User: The target is copper resistance protein NlpE from Flavobacteriaceae.

Target sequence: MKKLIILCLLLNGLTSCAQDLKCADFKNGTFMTPGNSNFPYQGTIIRKNGKQIEWSTQSSDTTQINIKYLDDCNYVLTYDTELNELDELEKLINDSGGMRVKVLEIKGDTLFYNGLLQNDTLRFEQPGLMIKVN

Starting antibody Fv, numbered sequentially along each chain: VH: QVQLVESGGGVVQPGRSLRLSCAASGFTFSDYVMHWVRQAPGKGLEWVAVMSLVGDSTDYVDSVKGRFTISRDNSKNTLYLQMNRLRAEDTAVYYCAREINYKVPPPGSGYISSIDVWGQGTTVTVSS VL: DIQMTQSPSSLSASVGDRVTITCRASQGIQIQLGWYQQKPGKAPKRLIYAATVLASGVPSRFSGSGSGTEFTLTISSVQPEDFVTYYCLQTYSDRFTFGGGTKVEIK

Predicted starting complex, target first:
């Protein structure tokens, strides 16, 4: 598998086959999330220096998020409270210590993760993915 | 003002058909998953059917499969329930219901679902 | 399908009492649980979503707790308008299911 991926890089000029990215490659840059049949809007994520700005194609409104890295593959997301008044679900997420994200796997330009919301009385898991765009 | 208004209920004999309508206003109808929920006289709430945003994504409670068809017309902001071969046990108030979906960070394919808006209901009585 | 077992089916209380209603899911549903109030002859009204989050405009005497398989709606001090019927609803699967309901009656 690794040898085949390396061989793709030798086809320079016609196609660019990326090496498998690492968790650190998803700490800064622009990423996208696909929609689904119940929520058909693509999400956009911009990460820079421990900050995340996200929006969907449904609306131009942005959400501002702080990222606390435990390591490159494990981090906590909380809503920024200085710029926006939080709704009740957003307050619950922050009051629970944030959404804990664990990277499960990286395939090509795609990072697969599990998000965990947990406090003393509740547990919620959200698997998902994001695709590095630039 | 967000509003759902059902119509088309009535008294019919077993084996007959009815078509219920739900008129939506005050929101972008095409952005929402829609449900039918019913309540037999003196009984609890029973989920009946779901119509997702994708036109071929539907599901039904087993007791109505093959007899009921949920559909929507986004150009008319209207949800429908076609009820064929009606039975006495289909007697109920039928509610139109809107599903809202909350994304959590990071935005992904997961969400938290809820029914946030209900219509007033329309009554279907199936009796001989 | 996910079965929701709601208890009790009815209870009696006096104004000012603390009332607790329970729903148990036949499998884990995480926090995908709502609570609804229904007055006679009226459509249900949402009280709680995501197991614990109070819906807009709902009085603070209502609260929800739980995750996984066991969930509780609490009314901290029952008011005259609260003597009505309550339902839980799981939204974990595409095929939603309600609990059997709890009628709260004046003692």

All structures, and all verdicts on whether binding rises, falls or holds, are computed rather than measured.

What does heavy-chain P107F+S113Y do?

Expert: Predicted affinity is higher, and this mutant becomes the parent sequence. In CDR-H3, P107 lies against target I45 and E54, with a backbone hydrogen bond to T33. The larger F107 spans target F39, G43, E54 and S56, and its backbone bonds to E54. Heavy-chain Y113 reaches target N38, whereas serine had no steady partner. Added aromatic surface may help, but neither mutation is tested alone.

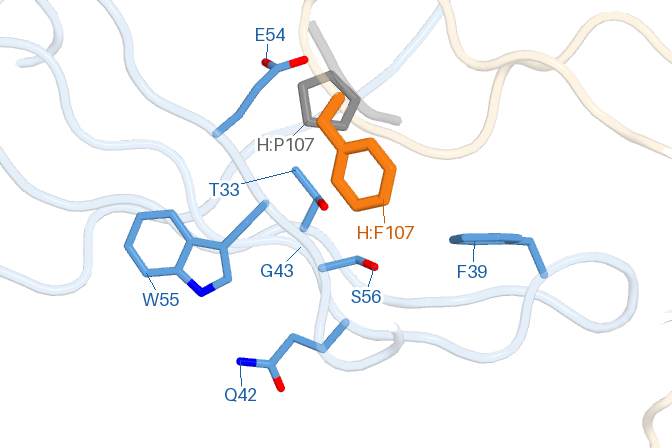
Heavy-chain P107F near target F39, G43, E54 and S56, with the old side chain gray, the new one orange and target residues blue. The close-ups each come from a single predicted structure, whose polar contacts are dashed; some don't hold up in repeat predictions, and the text doesn't count them.

User: What about heavy-chain V104L?

Expert: Predicted affinity is much lower. Valine and leucine both touch target M99 and F124, so the local contacts don't explain the drop. Elsewhere, light-chain Y49 gains target E88 and L89, while light-chain S67 loses L122 and R123.

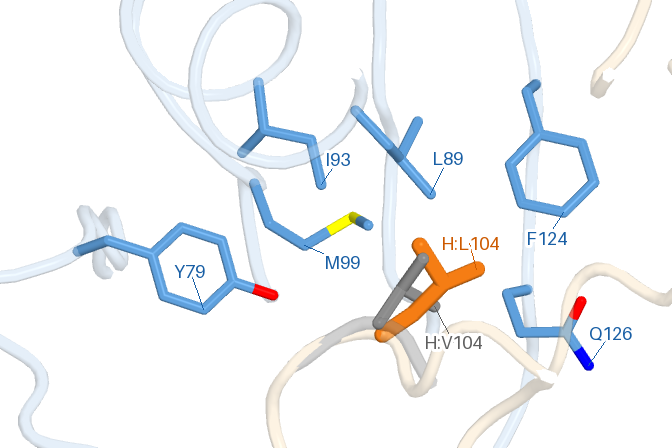
Heavy-chain V104L among target L89, M99 and F124.

User: And heavy-chain P106L?

Expert: The predicted effect is strongly negative. P106 nestles among target L77, V101, Y113 and M130, a largely hydrophobic group of strand residues. Leucine trades M130 for M99, the pose shifts, and CDR-H2 loses contacts with target S37 and P40. Proline's compact, rigid ring probably helps seat the loop.

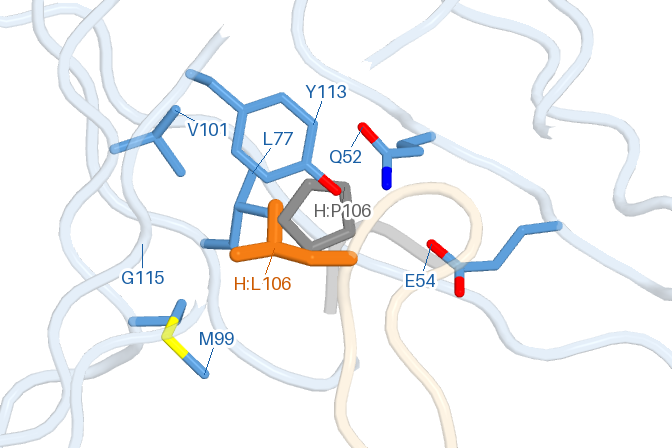
Heavy-chain P106L beside target L77, M99, V101 and Y113.

User: How does heavy-chain V54P fare?

Expert: It has lower predicted affinity. This CDR-H2 valine touches target S37 and P40, while proline keeps only P40. Its constrained backbone may fit that target loop less well.

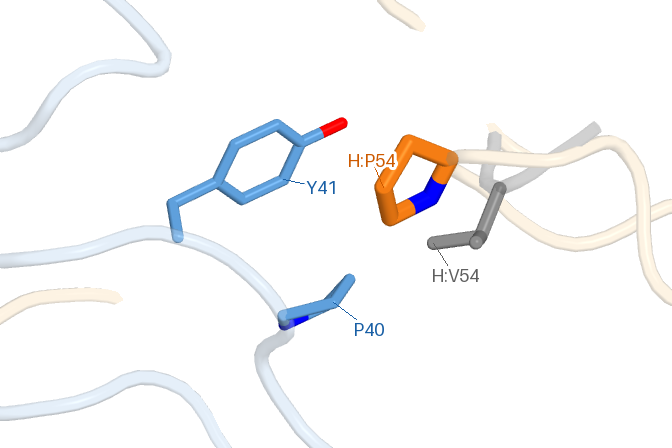
Heavy-chain V54P near target P40 and Y41, with the old binder overlaid on the new pose.

User: What happens with heavy-chain D31Y+P105K+S109R+G110R?

Expert: Predicted affinity is far lower. In the parent sequence, heavy-chain D31 hydrogen-bonds to target Y41 and P105 rests on target Y79, while heavy-chain S109 and G110 only graze the surface. The mutant cannot be placed reliably, so its contacts are unknown. Three long, positive side chains may be hard to accommodate at this largely hydrophobic site.

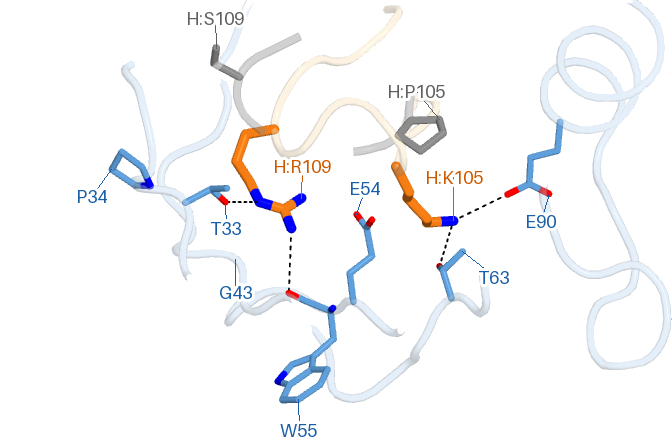
Heavy-chain P105K+S109R with target T33, E54, W55 and E90.

User: And heavy-chain G108Y+S109R?

Expert: This pair has a large negative predicted effect. G108 skims target T33 and Y113, whereas tyrosine lies against F39, E54, W55 and S56. Arginine, like the serine before it, makes only glancing contacts. Heavy-chain P106 loses target M130, suggesting that the added bulk unsettles the loop.

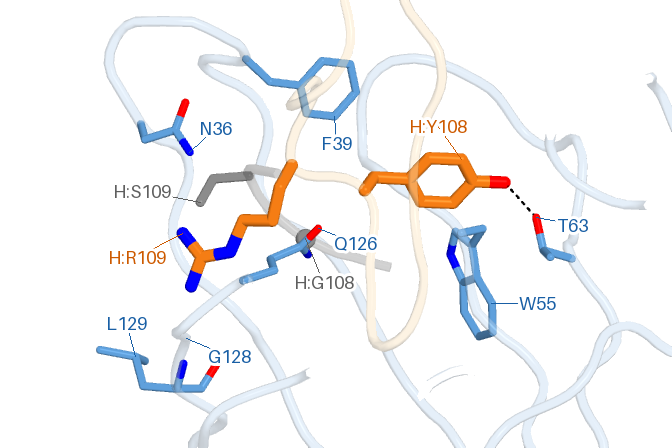
Heavy-chain G108Y+S109R near target F39, W55 and Q126, with the old binder overlaid on the new pose.

User: What about heavy-chain F107M with light-chain I31L+Y49F+A50V?

Expert: Predicted affinity is essentially unchanged, so the parent sequence stays. Heavy-chain M107 keeps the backbone bond to target E54 and exchanges F39 for I45 and W55. Light-chain L31 adds target L122 to F124, light-chain F49 settles closer to target E88, and position 50 remains peripheral. An aromatic ring at heavy-chain 107 seems dispensable, at least in this combination.

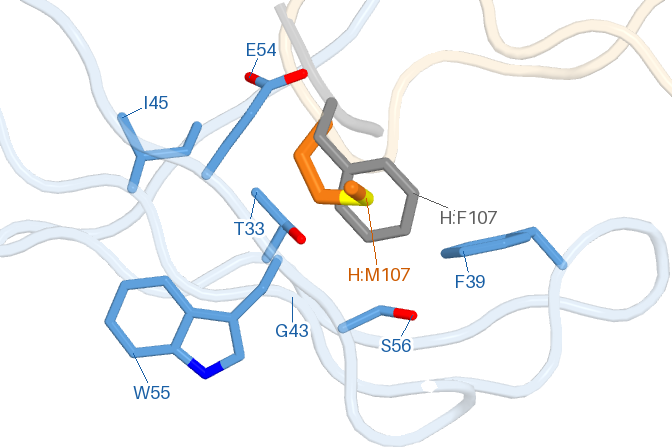
Heavy-chain F107M among target G43, I45, E54, W55 and S56.

User: How about heavy-chain L53F+V104L+P106M with light-chain V53T?

Expert: The predicted effect is sharply negative. In the heavy chain, position 53 moves from target P40 to Y41 and Q58, position 104 loses target M99, and position 106 loses target M130. Light-chain T53 retains target E88 and L89. Replacing the proline is a plausible cause, given P106L, but the mutations cannot be separated here.

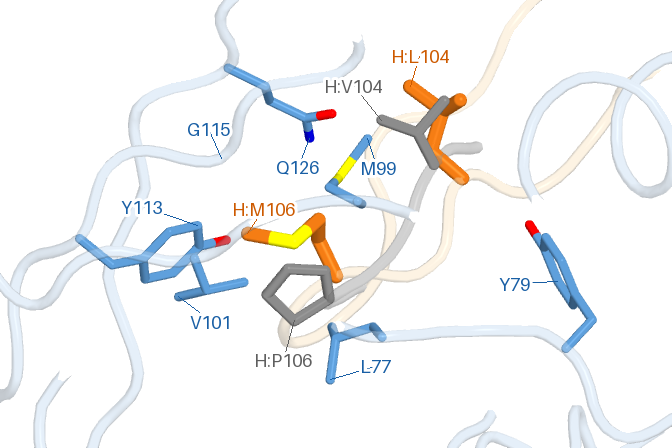
Heavy-chain V104L+P106M near target L77, M99, V101 and Y113.

User: What does heavy-chain V54P do alongside light-chain I31T?

Expert: Predicted affinity ends up much lower. Heavy-chain position 54 loses both target S37 and P40. Light-chain T31 still touches target F124, as isoleucine did. The drop exceeds that of V54P alone, so the smaller, more polar threonine may suit that aromatic ring poorly.

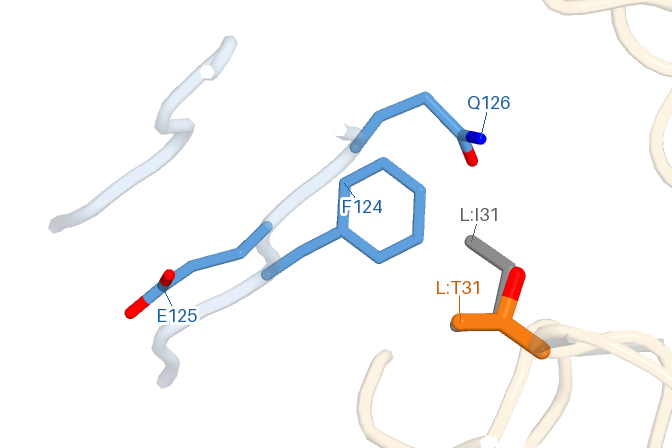
Light-chain I31T beside target F124, E125 and Q126, with the old binder overlaid on the new pose.

User: And light-chain Y92E?

Expert: The predicted effect is positive, and Y92E joins the parent sequence. Neither residue at this CDR-L3 position makes steady contact with the target, so the contacts leave the gain unexplained.

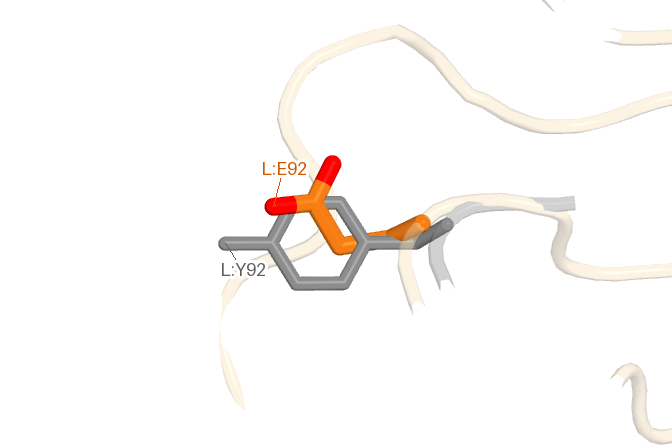
Light-chain Y92E, with no target residue close enough to draw.

User: What comes of heavy-chain S52L+V54G+S57K+V104L?

Expert: Predicted affinity is higher, and all four mutations enter the parent sequence. L52 presses against target S37, which serine only brushed. G54 gives up valine's contact with target P40 for a backbone-to-backbone hydrogen bond with S37, perhaps because glycine allows a closer approach. Heavy-chain K57 just reaches S37, and L104 adds target L89 to M99 and F124. V104L alone was strongly unfavorable earlier, so either its effect depends on context or the CDR-H2 changes outweigh it.

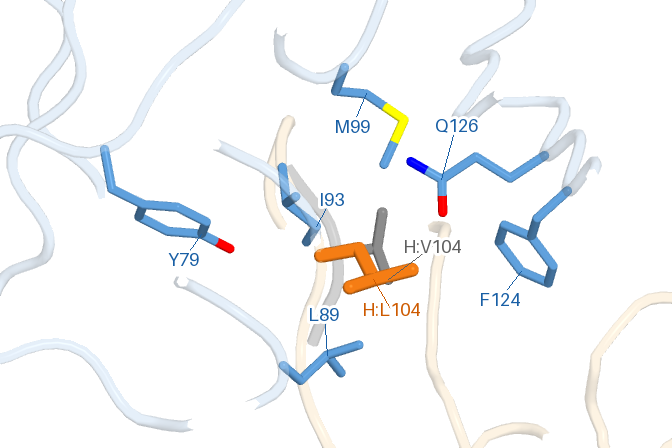
Heavy-chain V104L surrounded by target L89, I93, M99 and F124.

User: How does heavy-chain P106W compare?

Expert: Its predicted affinity is far lower. Tryptophan keeps proline's partners, adds target I45 and R47, and forms a backbone bond to E54. However, heavy-chain L104, P105 and S109 lose their respective contacts with target L89, I65 and Y113. The large ring appears to gain its contacts at its neighbors' expense.

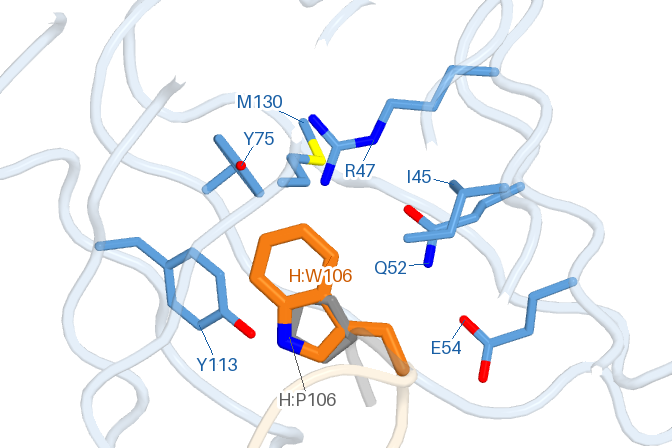
Heavy-chain P106W near target I45, R47, E54, Y113 and M130.

User: What about heavy-chain L52G+G110S?

Expert: The predicted effect is large and negative. Removing the leucine side chain ends its contact with target S37, and heavy-chain L53 and G54 lose their backbone bonds to that residue. Heavy-chain S110 touches target Q126 but lacks glycine's backbone bond to it. Either mutation could be responsible.

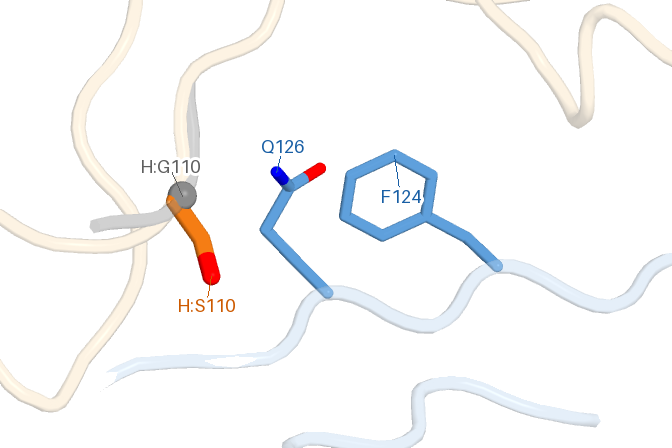
Heavy-chain G110S beside target F124 and Q126.

User: And heavy-chain Y102R+G108L+S109T with light-chain D94N?

Expert: This mutant has much lower predicted affinity. Heavy-chain R102 keeps target L89 and adds a salt bridge to D87. L108 lies against target T33, I45, Y113 and M130, where glycine made little contact, and T109 swaps serine's hydrogen bond to target Y113 for contact with Q126. Light-chain N94 preserves the bond to target N38. Meanwhile, heavy-chain P106 loses target V101 and M130, so bulk at 108 may again be displacing it, though no mutant isolates that position.

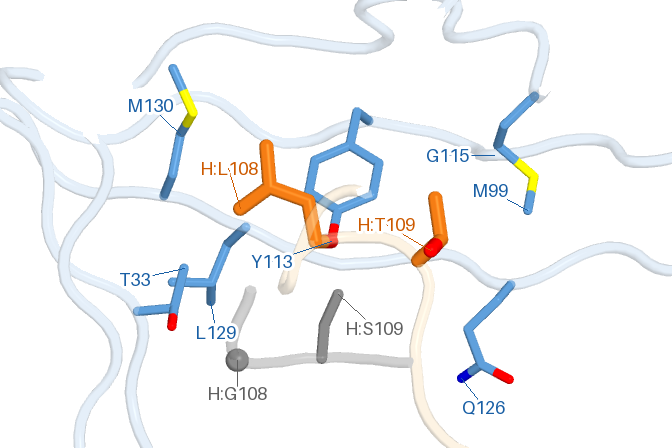
Heavy-chain G108L+S109T near target T33, Y113, Q126 and M130, with the old binder overlaid on the new pose.

User: Which design is best overall?

Expert: It carries heavy-chain S52L+V54G+S57K+V104L+P107F+S113Y and light-chain Y92E. Its predicted affinity is much higher than the starting antibody's, and its interface is modelled with confidence.

Final sequence: VH: QVQLVESGGGVVQPGRSLRLSCAASGFTFSDYVMHWVRQAPGKGLEWVAVMLLGGDKTDYVDSVKGRFTISRDNSKNTLYLQMNRLRAEDTAVYYCAREINYKLPPFGSGYIYSIDVWGQGTTVTVSS VL: DIQMTQSPSSLSASVGDRVTITCRASQGIQIQLGWYQQKPGKAPKRLIYAATVLASGVPSRFSGSGSGTEFTLTISSVQPEDFVTYYCLQTESDRFTFGGGTKVEIK

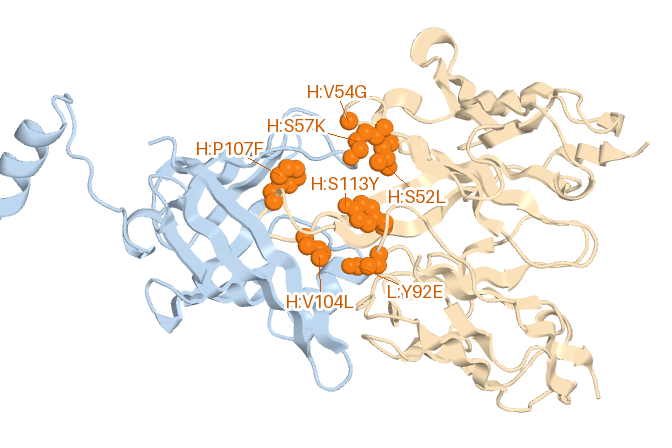
The whole final complex, with the target pale blue, the binder pale orange and side chains that differ from the start as orange spheres.

User: What does this target want from a binder?

Expert: The predictions favor a closely fitted, hydrophobic CDR-H3 against the target's strands. Heavy-chain P105 meets target Y79 and M99, P106 sits among target L77, V101, Y113 and M130, and position 107 suits phenylalanine or possibly methionine. Heavy-chain Y102, L104 and I112, with light-chain I31, supply nonpolar surface for target L89 and F124, although leucine at 104 is favored only in combination.

Along the target loop from S37 to Y41, the favored arrangement has heavy-chain L52 and G54 at S37, and a heavy-chain tyrosine at 113 against N38. Glutamate is also preferred at light-chain 92, without steady contact.

The predictions argue against replacing heavy-chain P106 with larger residues or putting proline at heavy-chain 54. On evidence from combined mutations, they also favor keeping heavy-chain G108, S109 and G110 small. Extra contacts from bulky side chains repeatedly accompany lower predicted affinity when the loop's existing fit is disturbed.